# Shaping a nanobody against a bacterial plasmid stabilization protein

A tryptophan on a beta strand offers its broad indole ring to a binder at this site on a bacterial plasmid stabilization protein. A loop with charged residues follows it, and further strands and a stretch of helix add both nonpolar and charged surface.

The target sequence: MKWTIHIVKQAGKTLWRIPQKDRGYILHALQEMERDPFGGDVEWLKDQPATFRRRVGNWRILFDAAAKNRVIIILDIKRRVSKTY

The starting nanobody, numbered sequentially rather than by an antibody scheme: QVQLVESGGALVQPGGSLRLSCAASGFDLSSFSVRWYRQAPGKEREWVAGMSAVHGRTSYEDSVKGRFTISRDDARNTVYLQMNSLKPEDTAVYYCNVRFGPSYWGQGTQVTVSS

Folding the sequences together gives this model.
């Protein structure tokens, strides 16, 4: 059975502002996540305001999951950010 | 309604053990990753341990590694933190946390390690 993906309003707005080529890659990743949200390049985040992060090129999809309910909530889509110090 | 309730905090001597419980109501805890945090007097709350719902992986803050163990009892809708070899620096209020969009916290349970 497929996973249900919900995209919060902020992440949806970000998705539409992303250049068309990169948006295509992100939409493809979201389609893959409907079948298996953890099959791609996914990292479990320990102490952050999201539980998981999926890498898609220079972009990161931040999400939470309800595993037994097969529901994903996309919280944010961010360009890779480097904290320089 | 979604609720998390921590229990099991007590006063113990250094070297002692405690098992904390985080009981969930209003949702199936086994569906979510669970995190334990603690907050000592005058300090910021810090992450202690976590368990991923999907892979069953656990992770621990360095100072508790080998002494604390997180586990889950799905039948009781409860997550545990087994705390062994307790030290005075483990004294804190312990909280469990779940997130799925919003973040959900319990009220905390006090652990005091003192001779």
């Amino acid at each position: 059975m497929k996973w249900t993906i919900h995209i919060v309003k902020q992440a949806g707005k970000t998705l539409w502002r992303i250049p068309q080529k990169d948006r295509g890659y992100i939409l493809h990743a979201l389609q893959e996540m409907e079948r298996d949200p953890f099959g791609g390049d996914v990292e479990w985040l320990k102490d952050q305001p999201a539980t998981f992060r999926r890498r898609v090129g220079n972009w990161r999809i931040l999400f939470d999951a309800a595993a037994k309910n097969r529901v994903i909530i996309i919280l944010d889509i961010k360009r890779r950010v480097s904290k320089t110090y | 309604q979604v609720q998390l309730v921590e229990s099991g905090g007590a006063l113990v001597q250094p070297g002692g053990s405690l098992r904390l419980s985080c009981a969930a109501s209003g949702f199936d805890l086994s569906s979510f990753s669970v995190r334990w945090y603690r907050q000592a007097p005058g300090k910021e709350r810090e992450w202690v341990a976590g368990m991923s719902a999907v892979h069953g992986r656990t992770s621990y803050e360095d100072s508790v590694k080998g002494r604390f163990t997180i586990s889950r009892d799905d039948a009781r809708n409860t997550v545990y933190l087994q705390m062994n070899s307790l030290k005075p620096e483990d004294t804190a209020v312990y909280y469990c946390n779940v997130r799925f969009g919003p973040s959900y916290w319990g009220q905390g349970t006090q652990v005091t390690v003192s001779s």

Every structure and binding outcome here comes from computation, and none has been measured.

In the starting model, the nanobody's CDR1 meets target residues A66 to N69 and reaches the loop running from L45 to A50. CDR2 rests against target W44 and F38, while CDR3 gathers around target D64. Framework residues Y37 and W47 lie against target D47.

## 1. G50N, R57I and T58A

What happens when CDR2 takes G50N, R57I and T58A together? Predicted affinity falls sharply, and the starting design stays. Binder R57 lay against target W44, which G50 and T58 only grazed. The variant has no reliable modelled placement, so its contacts are unknown. Asparagine may crowd a space that suited glycine, but any of the mutations could be responsible.

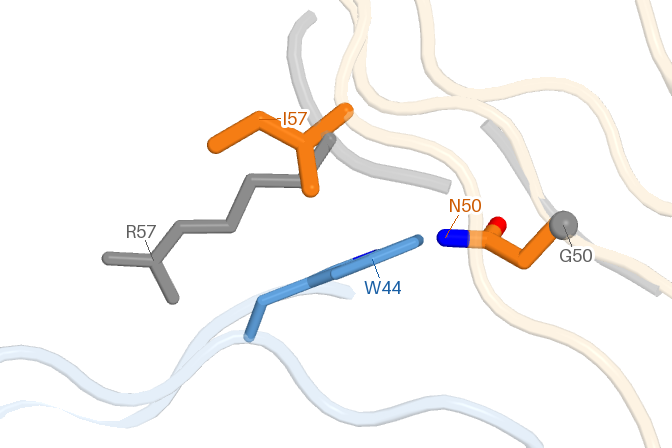
R57I and G50N overlaid on the earlier pose beside target W44, with old side chains gray, new ones orange and target residues blue. Only one of the repeated predictions is pictured each time, with dashes for its possible hydrogen bonds; a bond that most other predictions lack is treated as absent in the text.

## 2. S52A and R57F

Would S52A and R57F, which make CDR2 more hydrophobic, suit the target? They are predicted to diminish binding and are dropped. Binder A52 still presses against target W44, but F57 hardly reaches the ring that arginine rested on. Binder R35 also loses its hydrogen bond to the backbone of target Q48. Placing an aromatic residue near tryptophan does not ensure that the rings meet.

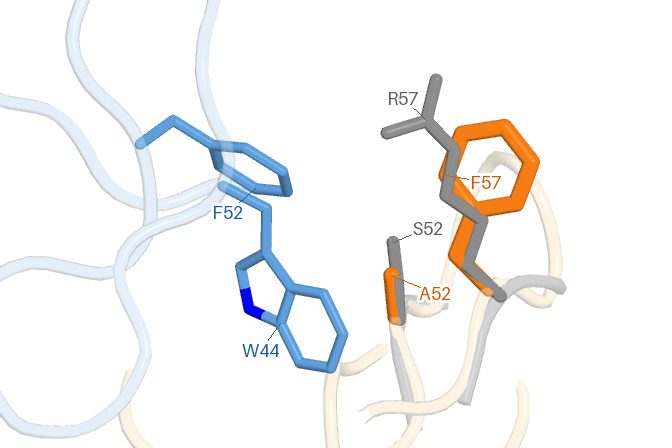
S52A and R57F with target W44 and F52.

## 3. F32L

Can leucine stand in for phenylalanine in CDR1? With F32L, predicted affinity falls steeply. Binder F32 sat against target A66, and without it the nanobody cannot be placed with confidence. Both side chains are hydrophobic, so the ring's size or flat shape probably matters, perhaps also in supporting CDR1. F32 stays.

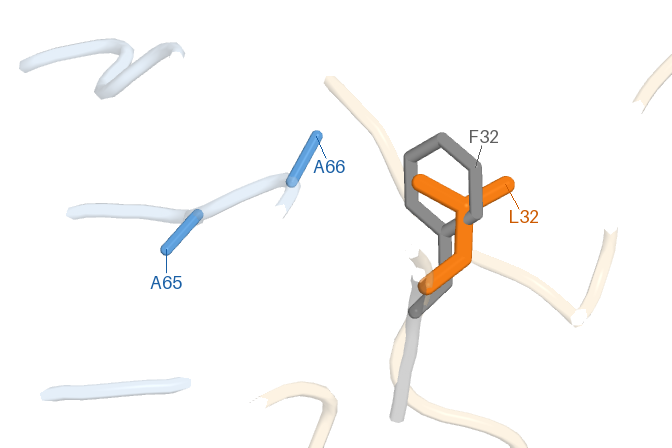
F32L with target A65 and A66.

## 4. S30V and R99Y

How does S30V in CDR1 fare with R99Y in CDR3? The pair is predicted to diminish binding greatly and is discarded. Binder S30 hydrogen-bonded to target K68. Binder R99 formed a salt bridge with target D64, hydrogen-bonded to the backbone of P49 and lay against A50. No dependable complex emerges. Tyrosine cannot supply arginine's charge, which is a plausible cause, though valine also gives up a hydroxyl.

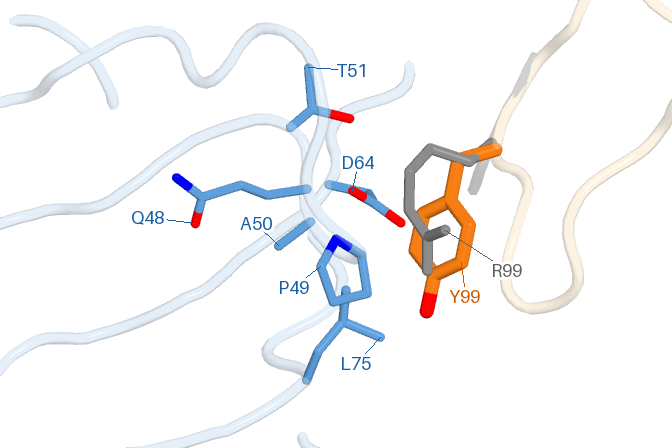
R99Y overlaid on the earlier pose near target P49, A50 and D64.

## 5. F32L and G101N

What if F32L comes with G101N in CDR3? Predicted affinity again falls a long way, and neither is kept. Binder F32 contacted target A66, and the backbone of G101 hydrogen-bonded to target D64, but the variant's position is uncertain. Since F32L alone causes a large fall, this says little about G101N.

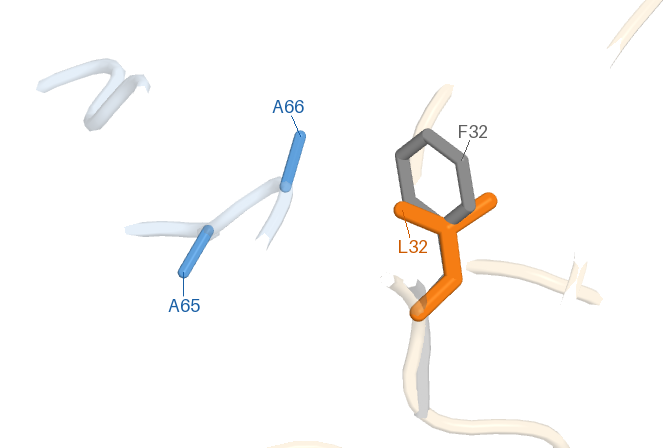
F32L overlaid on the earlier pose beside target A65 and A66.

## 6. D28G, S30G and R99A

What does trimming side chains with D28G, S30G and R99A do? It is predicted to diminish binding severely, so the starting design stands. Binder D28 skimmed target K68, S30 hydrogen-bonded to it, and R99 paired with target D64. All those polar groups are gone, and no clear arrangement replaces the old one. Suspicion returns to R99, although the new glycines could also loosen CDR1.

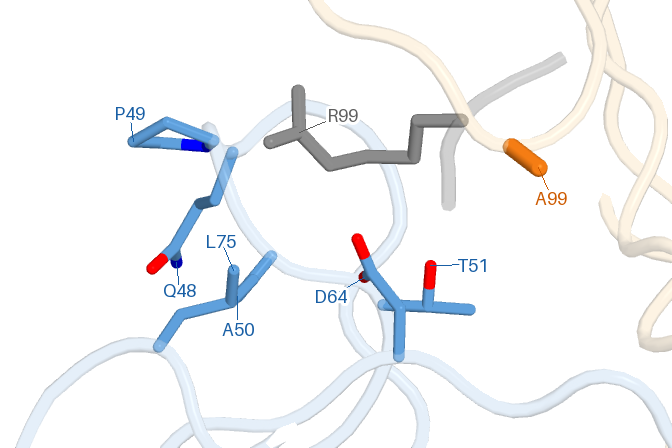
R99A overlaid on the earlier pose near target P49, A50 and D64.

## 7. R35V, V54L and S59D

Where do R35V in CDR1 and V54L and S59D in CDR2 lead? Predicted affinity falls heavily, and the variant is set aside. Binder R35 hydrogen-bonded to the backbone of target L45, K46, Q48 and A50, while V54 met target F38 and S59 met W44. The new complex is too uncertain to inspect. Valine's side chain cannot donate hydrogen bonds to loop carbonyls, which may explain part of the loss.

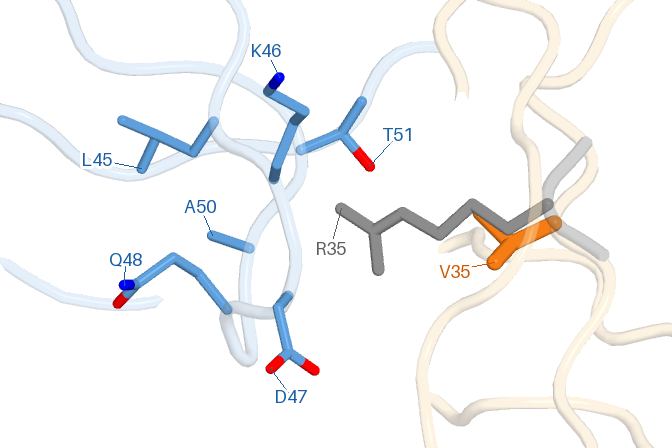
R35V with the target loop, including L45, K46, Q48 and A50.

## 8. G101R

Does G101R, adding a positive charge to CDR3, make a difference? This mutation alone is predicted to diminish binding sharply. Binder G101 engaged target D64 through its backbone, and the arginine variant finds no convincing fit. Despite the nearby acid, the position probably needs glycine's small size or backbone freedom. G101 is retained.

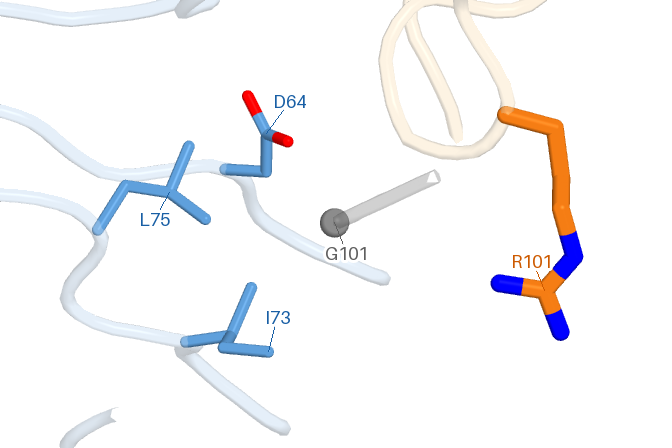
G101R overlaid on the earlier pose near target D64, I73 and L75.

## 9. R57E

What about reversing a CDR2 charge with R57E? Predicted affinity rises, making this the best design so far. Binder E57 rests against target W44 just as arginine did, so the contacts do not explain the gain. A negative charge might sit more comfortably in the neighbourhood of target K46, but no salt bridge to it appears.

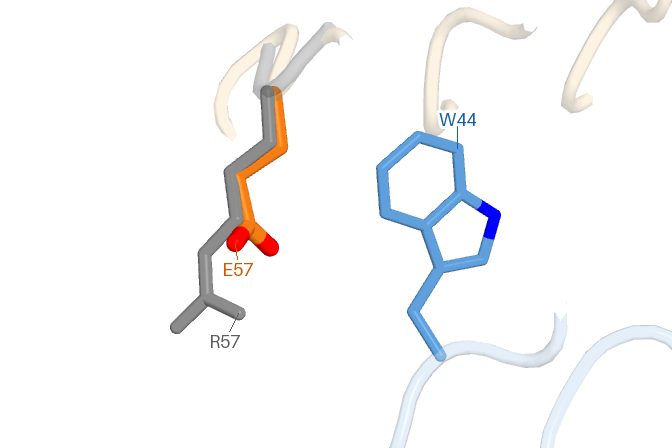
R57E with target W44.

## 10. G50L, S52V and S59W

With E57 in place, how do G50L, S52V and S59W affect the design? Predicted affinity falls far below that of the best design so far, and all are dropped. Binder G50 brushed target W44, S52 lay against it, and S59 contacted both W44 and K46. The variant has no trustworthy pose. So much added bulk may leave too little room for the tryptophan.

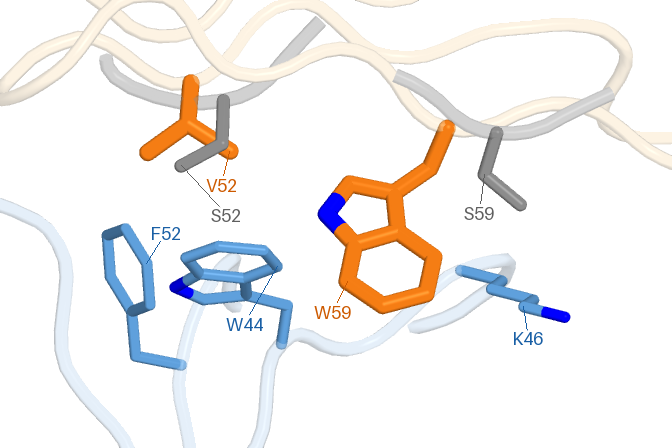
S59W and S52V with target W44, K46 and F52.

## 11. A53M, V54F and R99Y

What follows from joining A53M and V54F in CDR2 with R99Y? The set is predicted to diminish binding greatly and goes no further. Binder A53 only just reached target A67, V54 leaned on F38, and R99 bridged to D64. The new contacts cannot be read reliably. Another variant lacking R99 fares poorly, though the larger CDR2 residues may contribute.

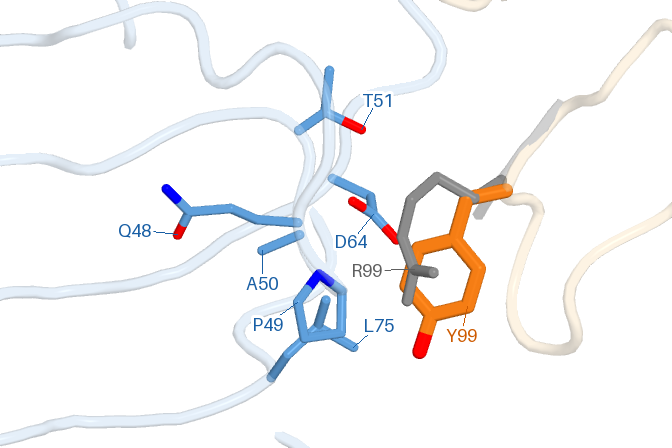
R99Y overlaid on the earlier pose near target P49, A50 and D64.

## 12. S59L and F100D

How does the design respond to S59L in CDR2 and F100D in CDR3? There is a large fall in predicted affinity, so neither is adopted. Binder S59 met target W44 and K46, while F100 covered target D64 to A66 and V71 to I73. No settled complex is predicted. Aspartate would bring a charge to a mostly nonpolar patch beside another acid, a likely penalty that cannot be separated from S59L.

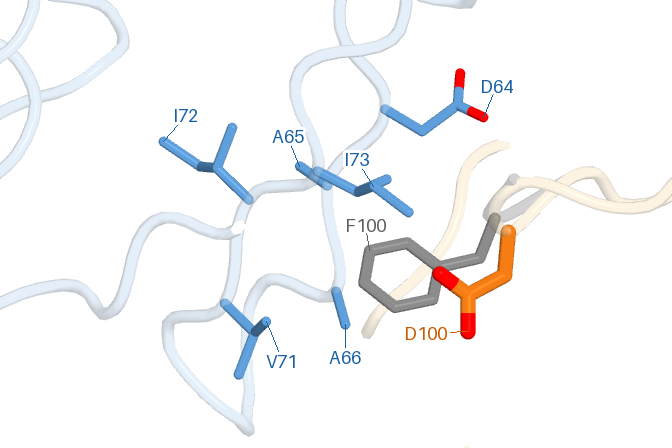
F100D overlaid on the earlier pose among target D64 to A66 and V71 to I73.

## 13. S52N and A53F

What comes of enlarging neighbours in CDR2 with S52N and A53F? Together they are predicted to boost binding, and both join E57 in the best design so far. Binder N52 keeps the contact with target W44. Where alanine merely grazed target A67, F53 nestles against target F38, F52, A65 and A67.

Elsewhere, binder S31 loses its contact with target A66 and its hydrogen bond to N69, and R99 fits less closely against target D64. Burying the new ring plausibly outweighs these losses, though N52 may share the credit.

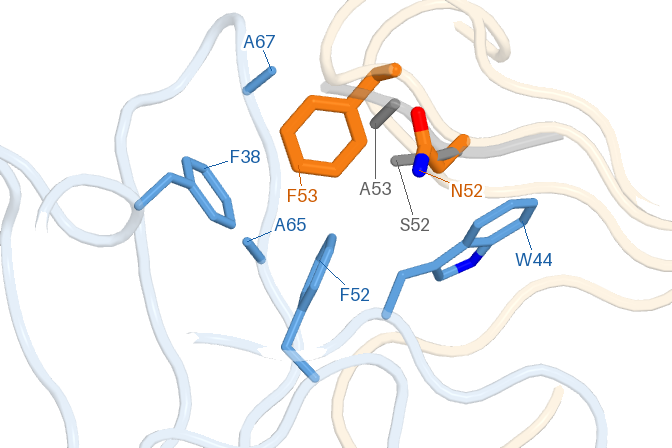
A53F and S52N with target F38, W44, F52, A65 and A67.

## 14. M51I and F100R

Do M51I in CDR2 and F100R in CDR3 shift the balance? Predicted affinity falls steeply, and both are rejected. Binder position 51 stays at the fringe of target W44. R100, however, scarcely meets target D64 and gives up phenylalanine's contacts with A65, A66, V71 and I73. Binder S30 also loses its bond to target K68, and E57 its contact with W44. Lost nonpolar packing at position 100 seems the likeliest cause.

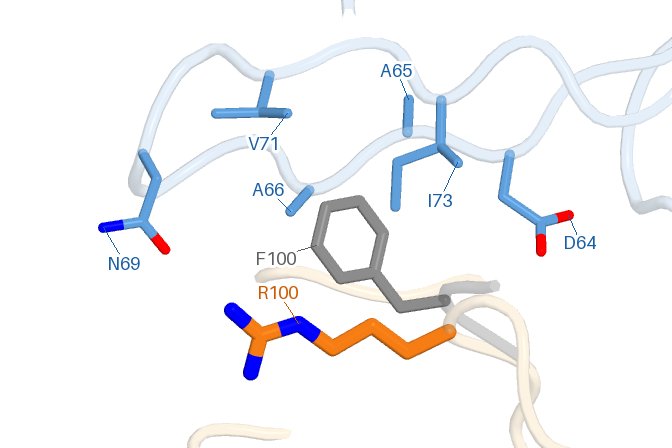
F100R with target D64, A65, A66, V71 and I73.

## 15. D28T

Does removing a CDR1 charge with D28T matter? Predicted affinity holds about level, and D28 stays. In the best design so far, binder D28 forms a salt bridge with target K68. Threonine simply rests against that lysine, and binder S30 loses its hydrogen bond to it. These polar links appear dispensable, perhaps because water competes for them.

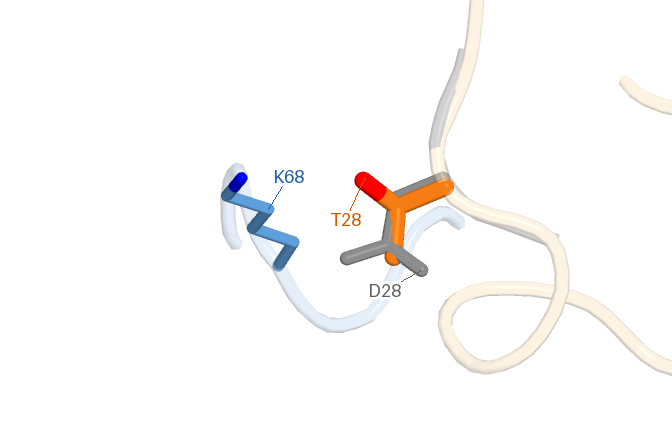
D28T with target K68.

## 16. D28T and S33N

And if D28T is paired with S33N, also in CDR1? Predicted affinity is essentially unchanged, so the pair is not carried forward. Binder T28 replaces the salt bridge to target K68 with a hydrogen bond, while S30 loses its own. Binder S33 lightly brushed target W44, T51 and F52, whereas N33 settles against T51. That closer contact brings no evident net gain.

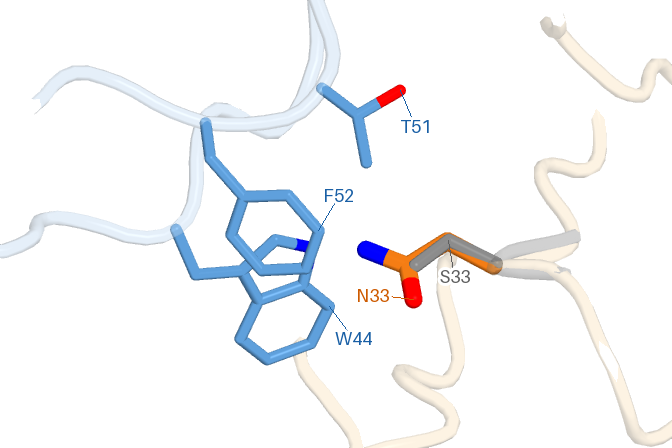
S33N with target W44, T51 and F52.

## 17. S31F and S59G

What results from replacing serines through S31F in CDR1 and S59G in CDR2? The mutations are predicted to diminish binding severely, and both serines remain. Binder S31 hydrogen-bonded to the backbone of target A67 and K68, but F31 only lies against those residues. G59 gives up serine's contact with target K46 and hardly reaches W44.

Binder D28 and S30 also lose their polar links to target K68, and R35 its packing against K46, although R99 regains close contact with target D64. The ring may displace CDR1 while glycine leaves a gap at CDR2.

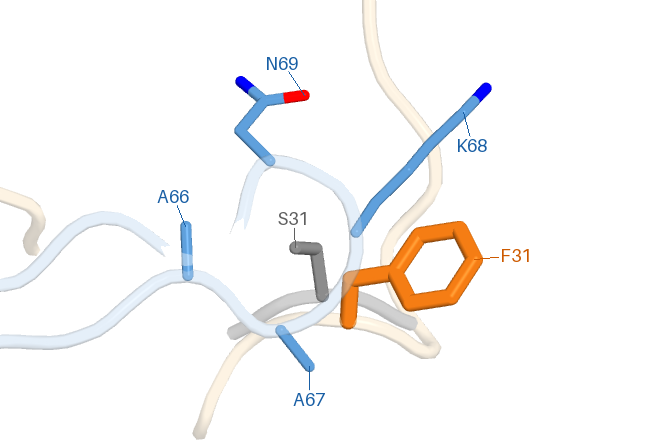
S31F with target A66, A67, K68 and N69.

## 18. S33N, H55N and P102V

How does S33N behave alongside H55N in CDR2 and P102V in CDR3? Predicted affinity rises, and all three are kept. Binder N33 again settles against target T51. Position 55 has no lasting target contact before or after, and V102 just reaches target D64, where proline made no steady contact.

Binder F32 gains contact with target A65 and R99 closes against D64, while F100 leaves D64 and S30 loses its bond to K68. Since S33N made little difference alongside D28T, replacing the rigid proline may help by letting CDR3 adjust, but no mutation can be credited alone.

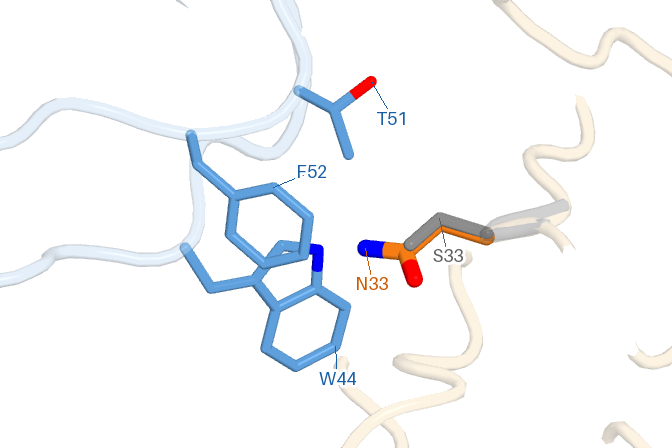
S33N beside target W44, T51 and F52.

## What this target wants from a binder

The best design overall carries S33N, S52N, A53F, H55N, R57E and P102V. Its predicted affinity is far above that of the start, and its interface is modelled with confidence.

The final sequence: QVQLVESGGALVQPGGSLRLSCAASGFDLSSFNVRWYRQAPGKEREWVAGMNFVNGETSYEDSVKGRFTISRDDARNTVYLQMNSLKPEDTAVYYCNVRFGVSYWGQGTQVTVSS

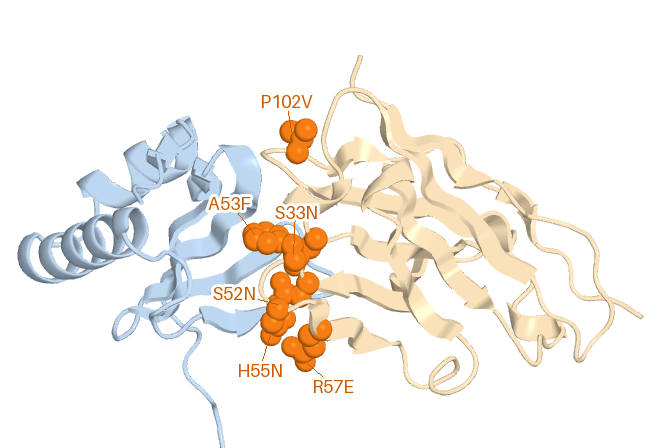
The whole final complex, with the target pale blue, the binder pale orange and side chains that differ from the start as orange spheres.

The predictions favor aromatic rings on the target's nonpolar surface: binder F32 against A65 and A66, F53 against F38, F52, A65 and A67, and F100 against A65, A66, V71 and I73. Binder V54 adds to the cover of target F38 and F52. Of these positions, only 32 is tested alone, and even leucine is a poor substitute there.

They also favor keeping the polar anchors. Binder R35 bonds to the target's loop backbone, R99 pairs with target D64, and a small S31 lets CDR1 meet the backbone of target A67 and K68, though the evidence for each comes from combined mutations. Glycine at binder position 101 has the support of a single mutation. Framework Y37 and W47 hold target D47 and K46 but are never varied.

Around target W44, the predictions favor glycine at binder position 50 and modest polar side chains such as N52, E57 and S59. The salt bridge and hydrogen bond from binder D28 and S30 to target K68 look optional. The changes they caution against are crowding W44 with hydrophobic bulk, placing large side chains at binder positions 31 or 101, removing R35 or R99, and putting either charge in place of F100.